The target is a Cyanovirin-N domain-containing protein from Apiospora, possibly just one domain of it: MQAFRIFVAIFLGITSVAADSSSGNFTSNCPIWFLNDAGTQLTAKCNDDNWMPTCSQLDLNQCFEDDNGSLRWAASGNAFNGGNGCSSCKMTGYASIQCSCLSDDGKTSGNSVKDLNENIHNHNGYLGCFNATAANCTRSD

The starting binder is a nanobody: DVQLQASGGGSVQAGGSLRLSCVASQNILRFPYLGWYRQVPGSQRERVALIYDGRTKYAGSVEGRFTISRDNAKNSIYLQMNNLKPEDSAVYYCRAEDWYEYWGQGTQVTVSS

Backbone model:
């Protein structure tokens, strides 16, 4: 809750649904979530505006880049696709992701941790970051 | 394996009251979503009441007349139905949901004019 007040003060002039990149806090209305085995996709069950549970899957390539060995929030940053990227991602803490990320020259790697609540939001039942919206779950059925 | 056992239905005159009960075979703290639905033959099942994270939501047609509640120690959820109307006649189903949805077998409520 303390972080919410800080982020809200930055968004001057927002008139509609635009610019929710800092709203984050998906865990407040998504009671269950998990990361796929590859660590590149976040799946959650979230409330829509009518409190109907909705399953969605967010490709984290839409949310992160590899900034010279560190995860950084970036729209369509493709942190997990490409030569100098992040891999071996897993959940840690409450809702954080930890990955091994390569430096730009590909010669060193380090662990990088990001709290997914910083920028992953729930809008009407769907996970998202920046302007990306998660797809419906494909599991089944 | 999750089983839900609904009970408490019956026949009542308009303006009367009924209390539905639903007992779960597992700890209901497992389920972020707990609710009651109803169905009239030939229609889709509709949500009547929901509990999520200590908050409740009702269909507009029952708000102010129905109250959903839970008893975690008894692994049960309840629907108190007051001022019943003939339109409330339906089979009532309890539902619990985590990644999957689980349904009770239903209990018939019949409201006479």

Residues are numbered sequentially along each chain, without an antibody numbering scheme. The site on the target comprises strand residues I32 to F34, T43 to N47, W51 to P53 and C55, plus loop residues P31 and N50. The binder's CDR1 meets it around P31, CDR2 around W51, and CDR3 around K45, which forms a salt bridge with the binder's E97. All structures and binding effects here come from prediction, and none is measured in a laboratory. Each step changes the baseline, the best design so far.

Problem. What happens with Y33F in CDR1, plus D98G and W99D in CDR3?

Solution. The design ranks far worse, and no reliable pose emerges. The binder's Y33 loses the hydroxyl available to bond with target N47, while glycine loosens a backbone that bonds to target K45. W99D is the likeliest culprit, putting a small charged group where a broad ring covers the target's I32 to F34, T43 to K45 and C55.

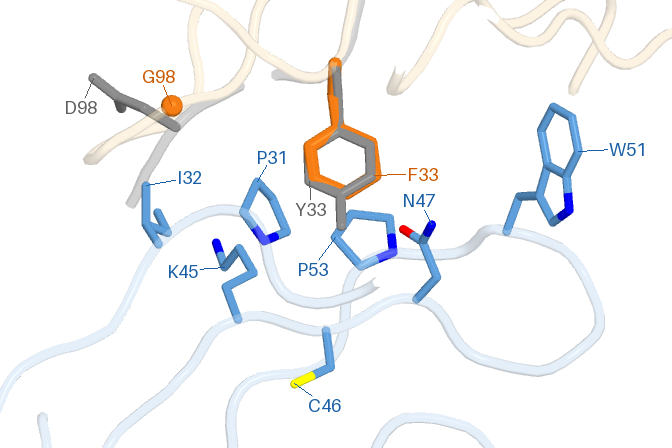
Y33F and D98G are overlaid on the earlier pose near target P31, K45 and N47, with old side chains gray, new ones orange and target residues blue. Throughout, dashed lines are the polar contacts of just the one model drawn; the text counts only contacts that most of the models share.

Problem. How does the binder respond to P32F in CDR1, with Y52V and R55N in CDR2?

Solution. Computed binding drops steeply, leaving no dependable pose. In the baseline, binder P32 rests on target P31, Y52 on P31 and N47, and R55 on W51. All these contacts are disturbed together, so the cause cannot be singled out.

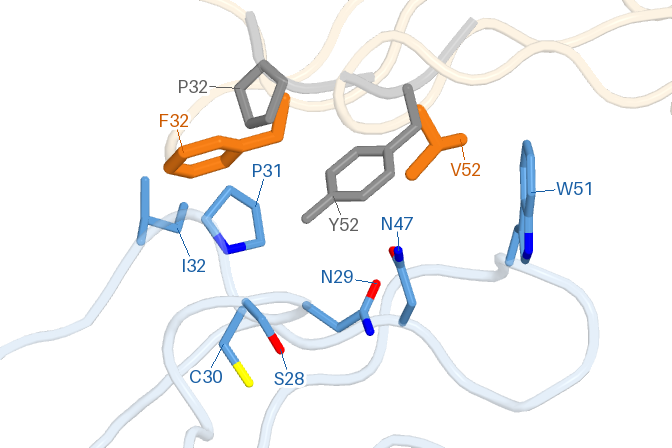
Y52V and P32F are laid onto the earlier pose beside target P31, I32 and N47.

Problem. What follows from Y52T and K57H, both in CDR2?

Solution. Computed binding goes up, and this pair enters the baseline. The smaller T52 leaves the target's P31 and N47 for W51. H57 keeps the lysine's contact with W51 but gives up N50. Gathering compact side chains around that tryptophan may improve the fit, though neither change is tested alone.

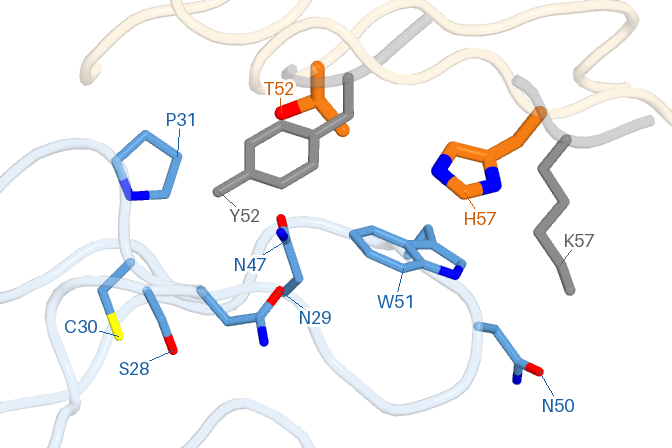
Y52T and K57H appear with target P31, N47, N50 and W51.

Problem. Where do Y33F in CDR1 and D98S and Y100D in CDR3 take the design?

Solution. It ranks better, and all three changes are carried forward. F33 cannot hydrogen-bond to target N47, but it adds I32, K45 and C46 to the tyrosine's contacts with P31, N47 and P53. Binder T52 now bonds to N47, perhaps freeing the ring to settle against nonpolar atoms. S98 preserves the backbone bond to K45, which position 100 only grazes before and after. In the framework, Y37 gains target M52, while R47 loses its bond to the backbone of W51.

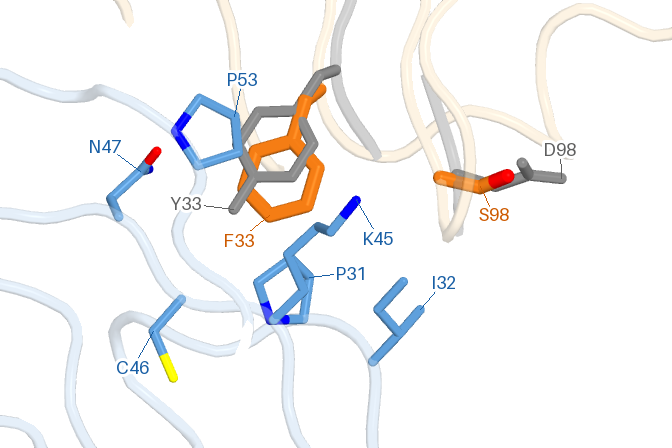
Y33F and D98S are shown among target P31, I32, K45 and N47.

Problem. What do R55T and H57R in CDR2 do alongside W99F in CDR3?

Solution. This design ranks worse and is set aside. R57 still touches target W51, but T55 has no stable partner. F99 keeps the backbone bond to K45 and most of the tryptophan's contacts, yet loses target W33. Reduced coverage at either spot could explain the decline.

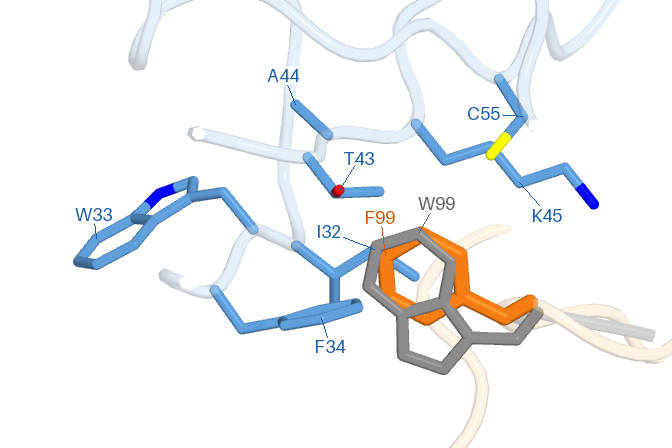
W99F faces target I32, W33, F34 and K45.

Problem. What about P32G and F33Y in CDR1, together with D100N in CDR3?

Solution. Computed binding falls sharply, and the model cannot place the binder with confidence. Tyrosine at 33 is compatible with earlier poses, and D100 hardly meets the target. Suspicion therefore falls on glycine, which removes the proline's contact with target P31 and I32 and may slacken CDR1.

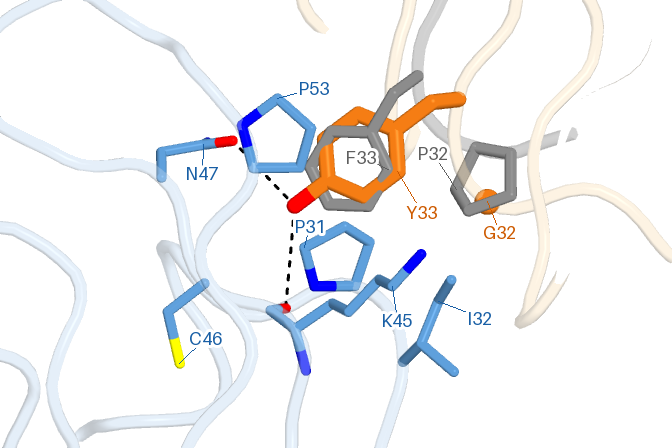
F33Y and P32G are drawn with target P31, I32 and N47.

Problem. How do T56Y in CDR2 and S98F in CDR3 fare?

Solution. They rank far worse, with no trustworthy pose. Binder T56 only brushes target W51, and S98 holds K45 through its backbone. Large rings may crowd these positions, but the contacts do not establish that.

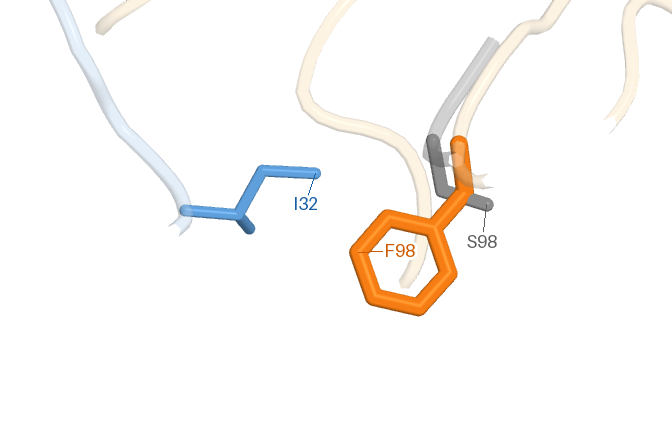
S98F is overlaid on the earlier pose near target I32.

Problem. What is the effect of L50F and D53F in CDR2?

Solution. Computed binding goes down, so the baseline stands. F50 touches target W51 as leucine does, and F53 extends a faint contact with P31 across S28 to P31. Binder R47 regains its bond to the W51 backbone. However, F33 loses target C46 and N47, and Y37 loses M52, suggesting that added bulk shifts the binder off its central contacts.

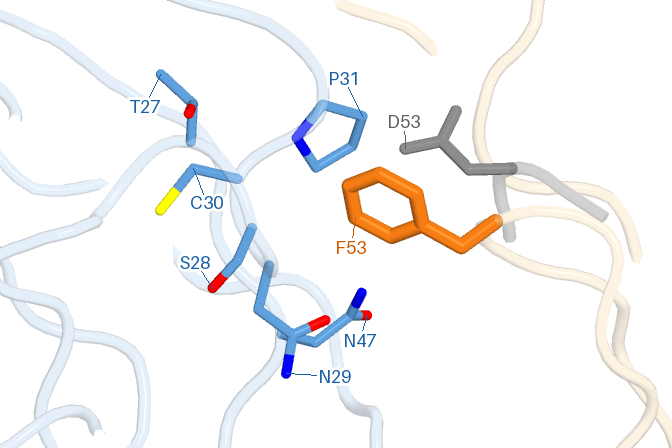
D53F is shown beside target S28, N29, C30 and P31.

Problem. What comes of R55H in CDR2, with S98M and D100P in CDR3?

Solution. The design ranks far worse and its placement is uncertain. Histidine shortens the side chain lying on target W51. Methionine adds bulk where the binder's backbone meets K45, and proline could bend the same loop. Any of these may contribute.

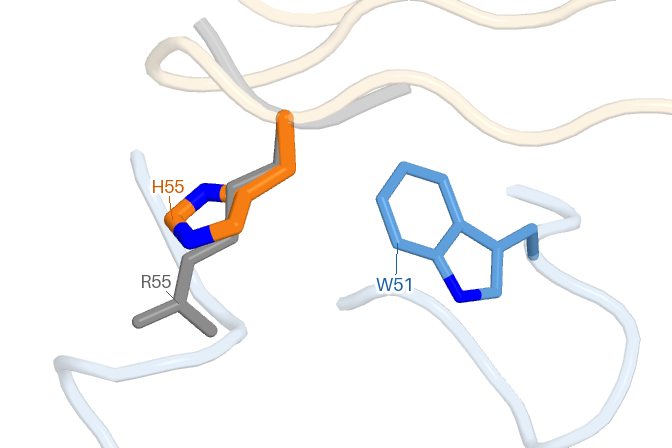
R55H is laid onto the earlier pose next to target W51.

Problem. Suppose the changes are F33L in CDR1 and R55K in CDR2: what then?

Solution. Computed binding plunges, and no convincing pose remains. Leucine stays hydrophobic but lacks the flat ring spanning target P31 to P53. Lysine stays positive but lacks arginine's planar end, which can stack on a tryptophan such as target W51. Shape may matter at either position.

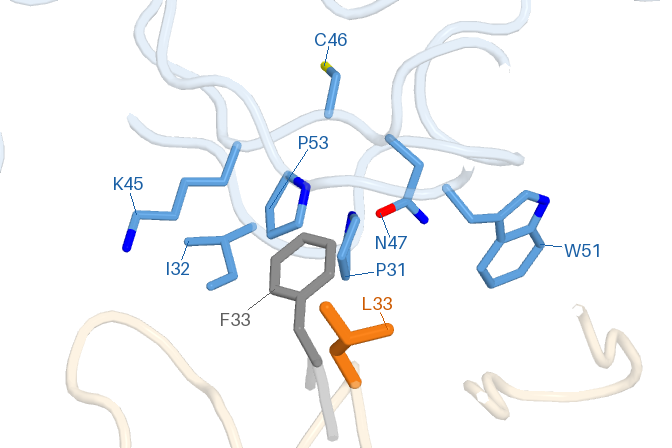
F33L appears with target P31, K45, N47 and P53.

Problem. How does the design do with F33I, R55Y and S98Q, one change in each CDR?

Solution. It ranks far worse, without a settled pose. Branched isoleucine may fit the phenylalanine's seat by target P31 and K45 poorly. Tyrosine replaces the arginine on W51 and glutamine enlarges position 98, so the blame cannot be divided.

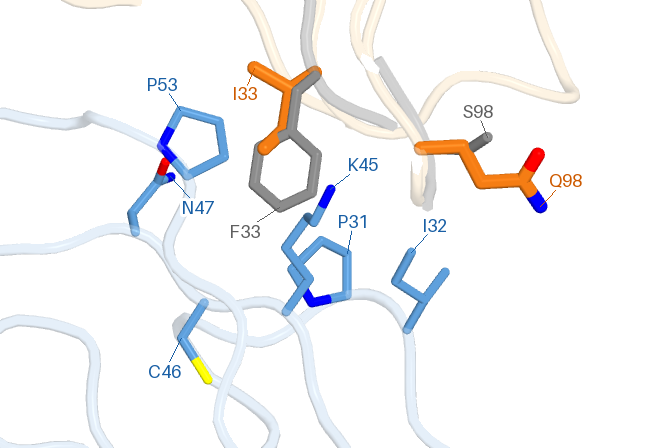
F33I and S98Q are overlaid on the earlier pose near target P31, I32 and K45.

Problem. What results from P32E in CDR1, with R55K and H57Y in CDR2?

Solution. Computed binding goes far down, and the pose is unresolved. Glutamate brings charge to the proline's nonpolar contact with target P31 and I32, plausibly a poor match. The other changes simultaneously alter the cover over W51.

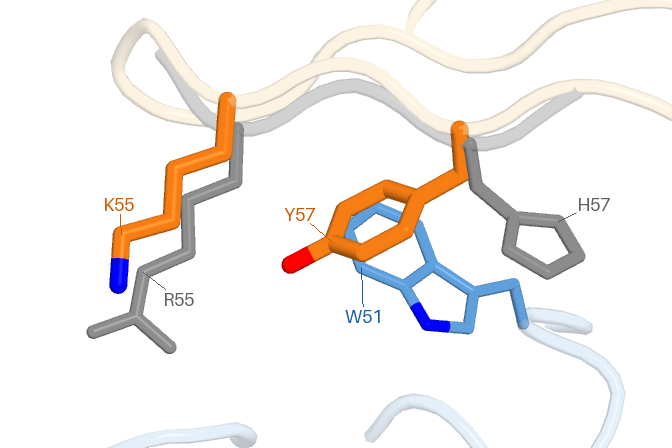
H57Y and R55K are laid onto the earlier pose around target W51.

Problem. And what of P32S in CDR1 with H57K in CDR2?

Solution. This pair ranks far worse, with no reliable placement. Lysine at 57 touches target W51 in the starting design, so it can be accommodated. That points toward the loss of the binder's proline and its fit against P31 and I32, without proving it.

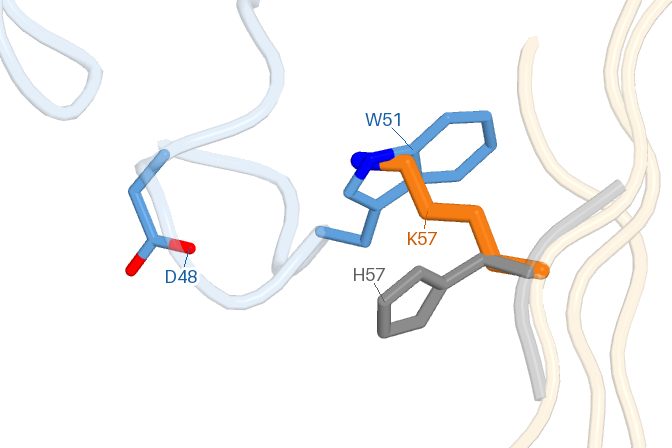
H57K is overlaid on the earlier pose with target D48 and W51.

Problem. What happens when F33L in CDR1 accompanies R55P in CDR2?

Solution. Computed binding declines greatly, and the pose cannot be trusted. Leucine again removes the ring between target P31 and P53. Proline removes the long side chain on W51 and may distort CDR2, so either change could be responsible.

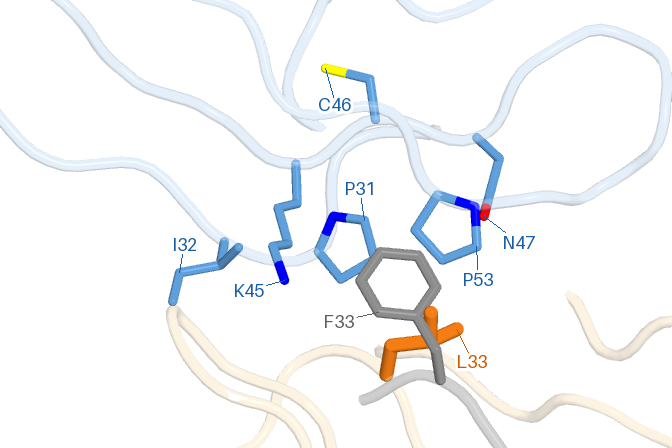
F33L is drawn among target P31, I32, N47 and P53.

Problem. What do D53L in CDR2 and W99K in CDR3 bring?

Solution. The design ranks far worse. K99 retains the backbone bond to target K45, but of the tryptophan's broad footprint only F34 remains, probably the main cost. L53 packs against target N29 and P31. As in the step with D53F, binder R47 regains its W51 bond, while F33 loses C46 and N47 and Y37 loses M52.

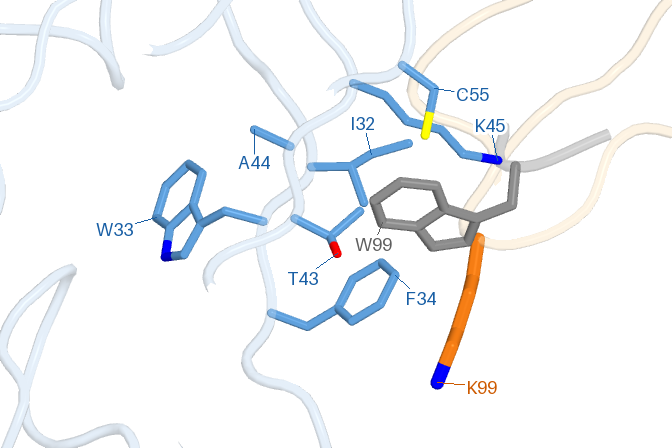
W99K faces target W33, F34, K45 and C55.

The best design overall carries Y33F, Y52T, K57H, D98S and Y100D. It ranks far better than the start and has a confidently predicted interface: DVQLQASGGGSVQAGGSLRLSCVASQNILRFPFLGWYRQVPGSQRERVALITDGRTHYAGSVEGRFTISRDNAKNSIYLQMNNLKPEDSAVYYCRAESWDEYWGQGTQVTVSS

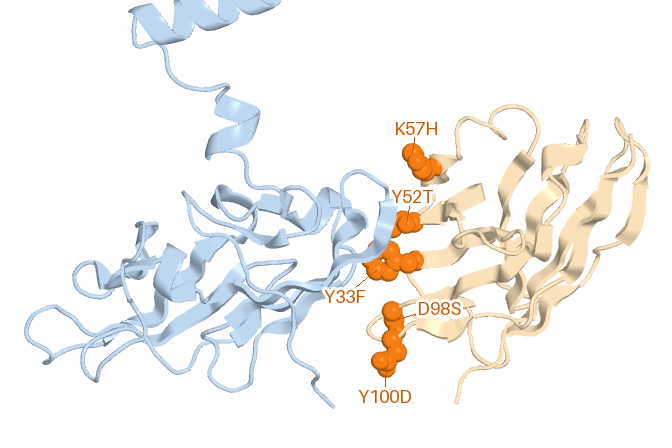
The final complex shows the target in pale blue, the binder in pale orange and the changed side chains as orange spheres.

The predictions favor two aromatic anchors on the binder: tryptophan at 99 over the target's I32 to F34, T43 to K45 and C55, and phenylalanine at 33 between P31 and P53. They favor rigid P32 beside target P31, and a small residue at 98, whose backbone joins that of 99 in bonding to K45. Acidic E97 pairs with that lysine, though it is never varied. Target W51 is surrounded by the binder's L50, T52, R55 and H57, with T52 also bonding to N47, while framework Y37 and R47 meet M52 and N50.

The predictions disfavor replacing P32 or R55, aliphatic residues at 33, bulk at 98, smaller or charged residues at 99, and large hydrophobic residues at 53. Because changes always come in groups, each preference is an inference. Extra contacts at the rim appear to be a poor trade when the central ones slip.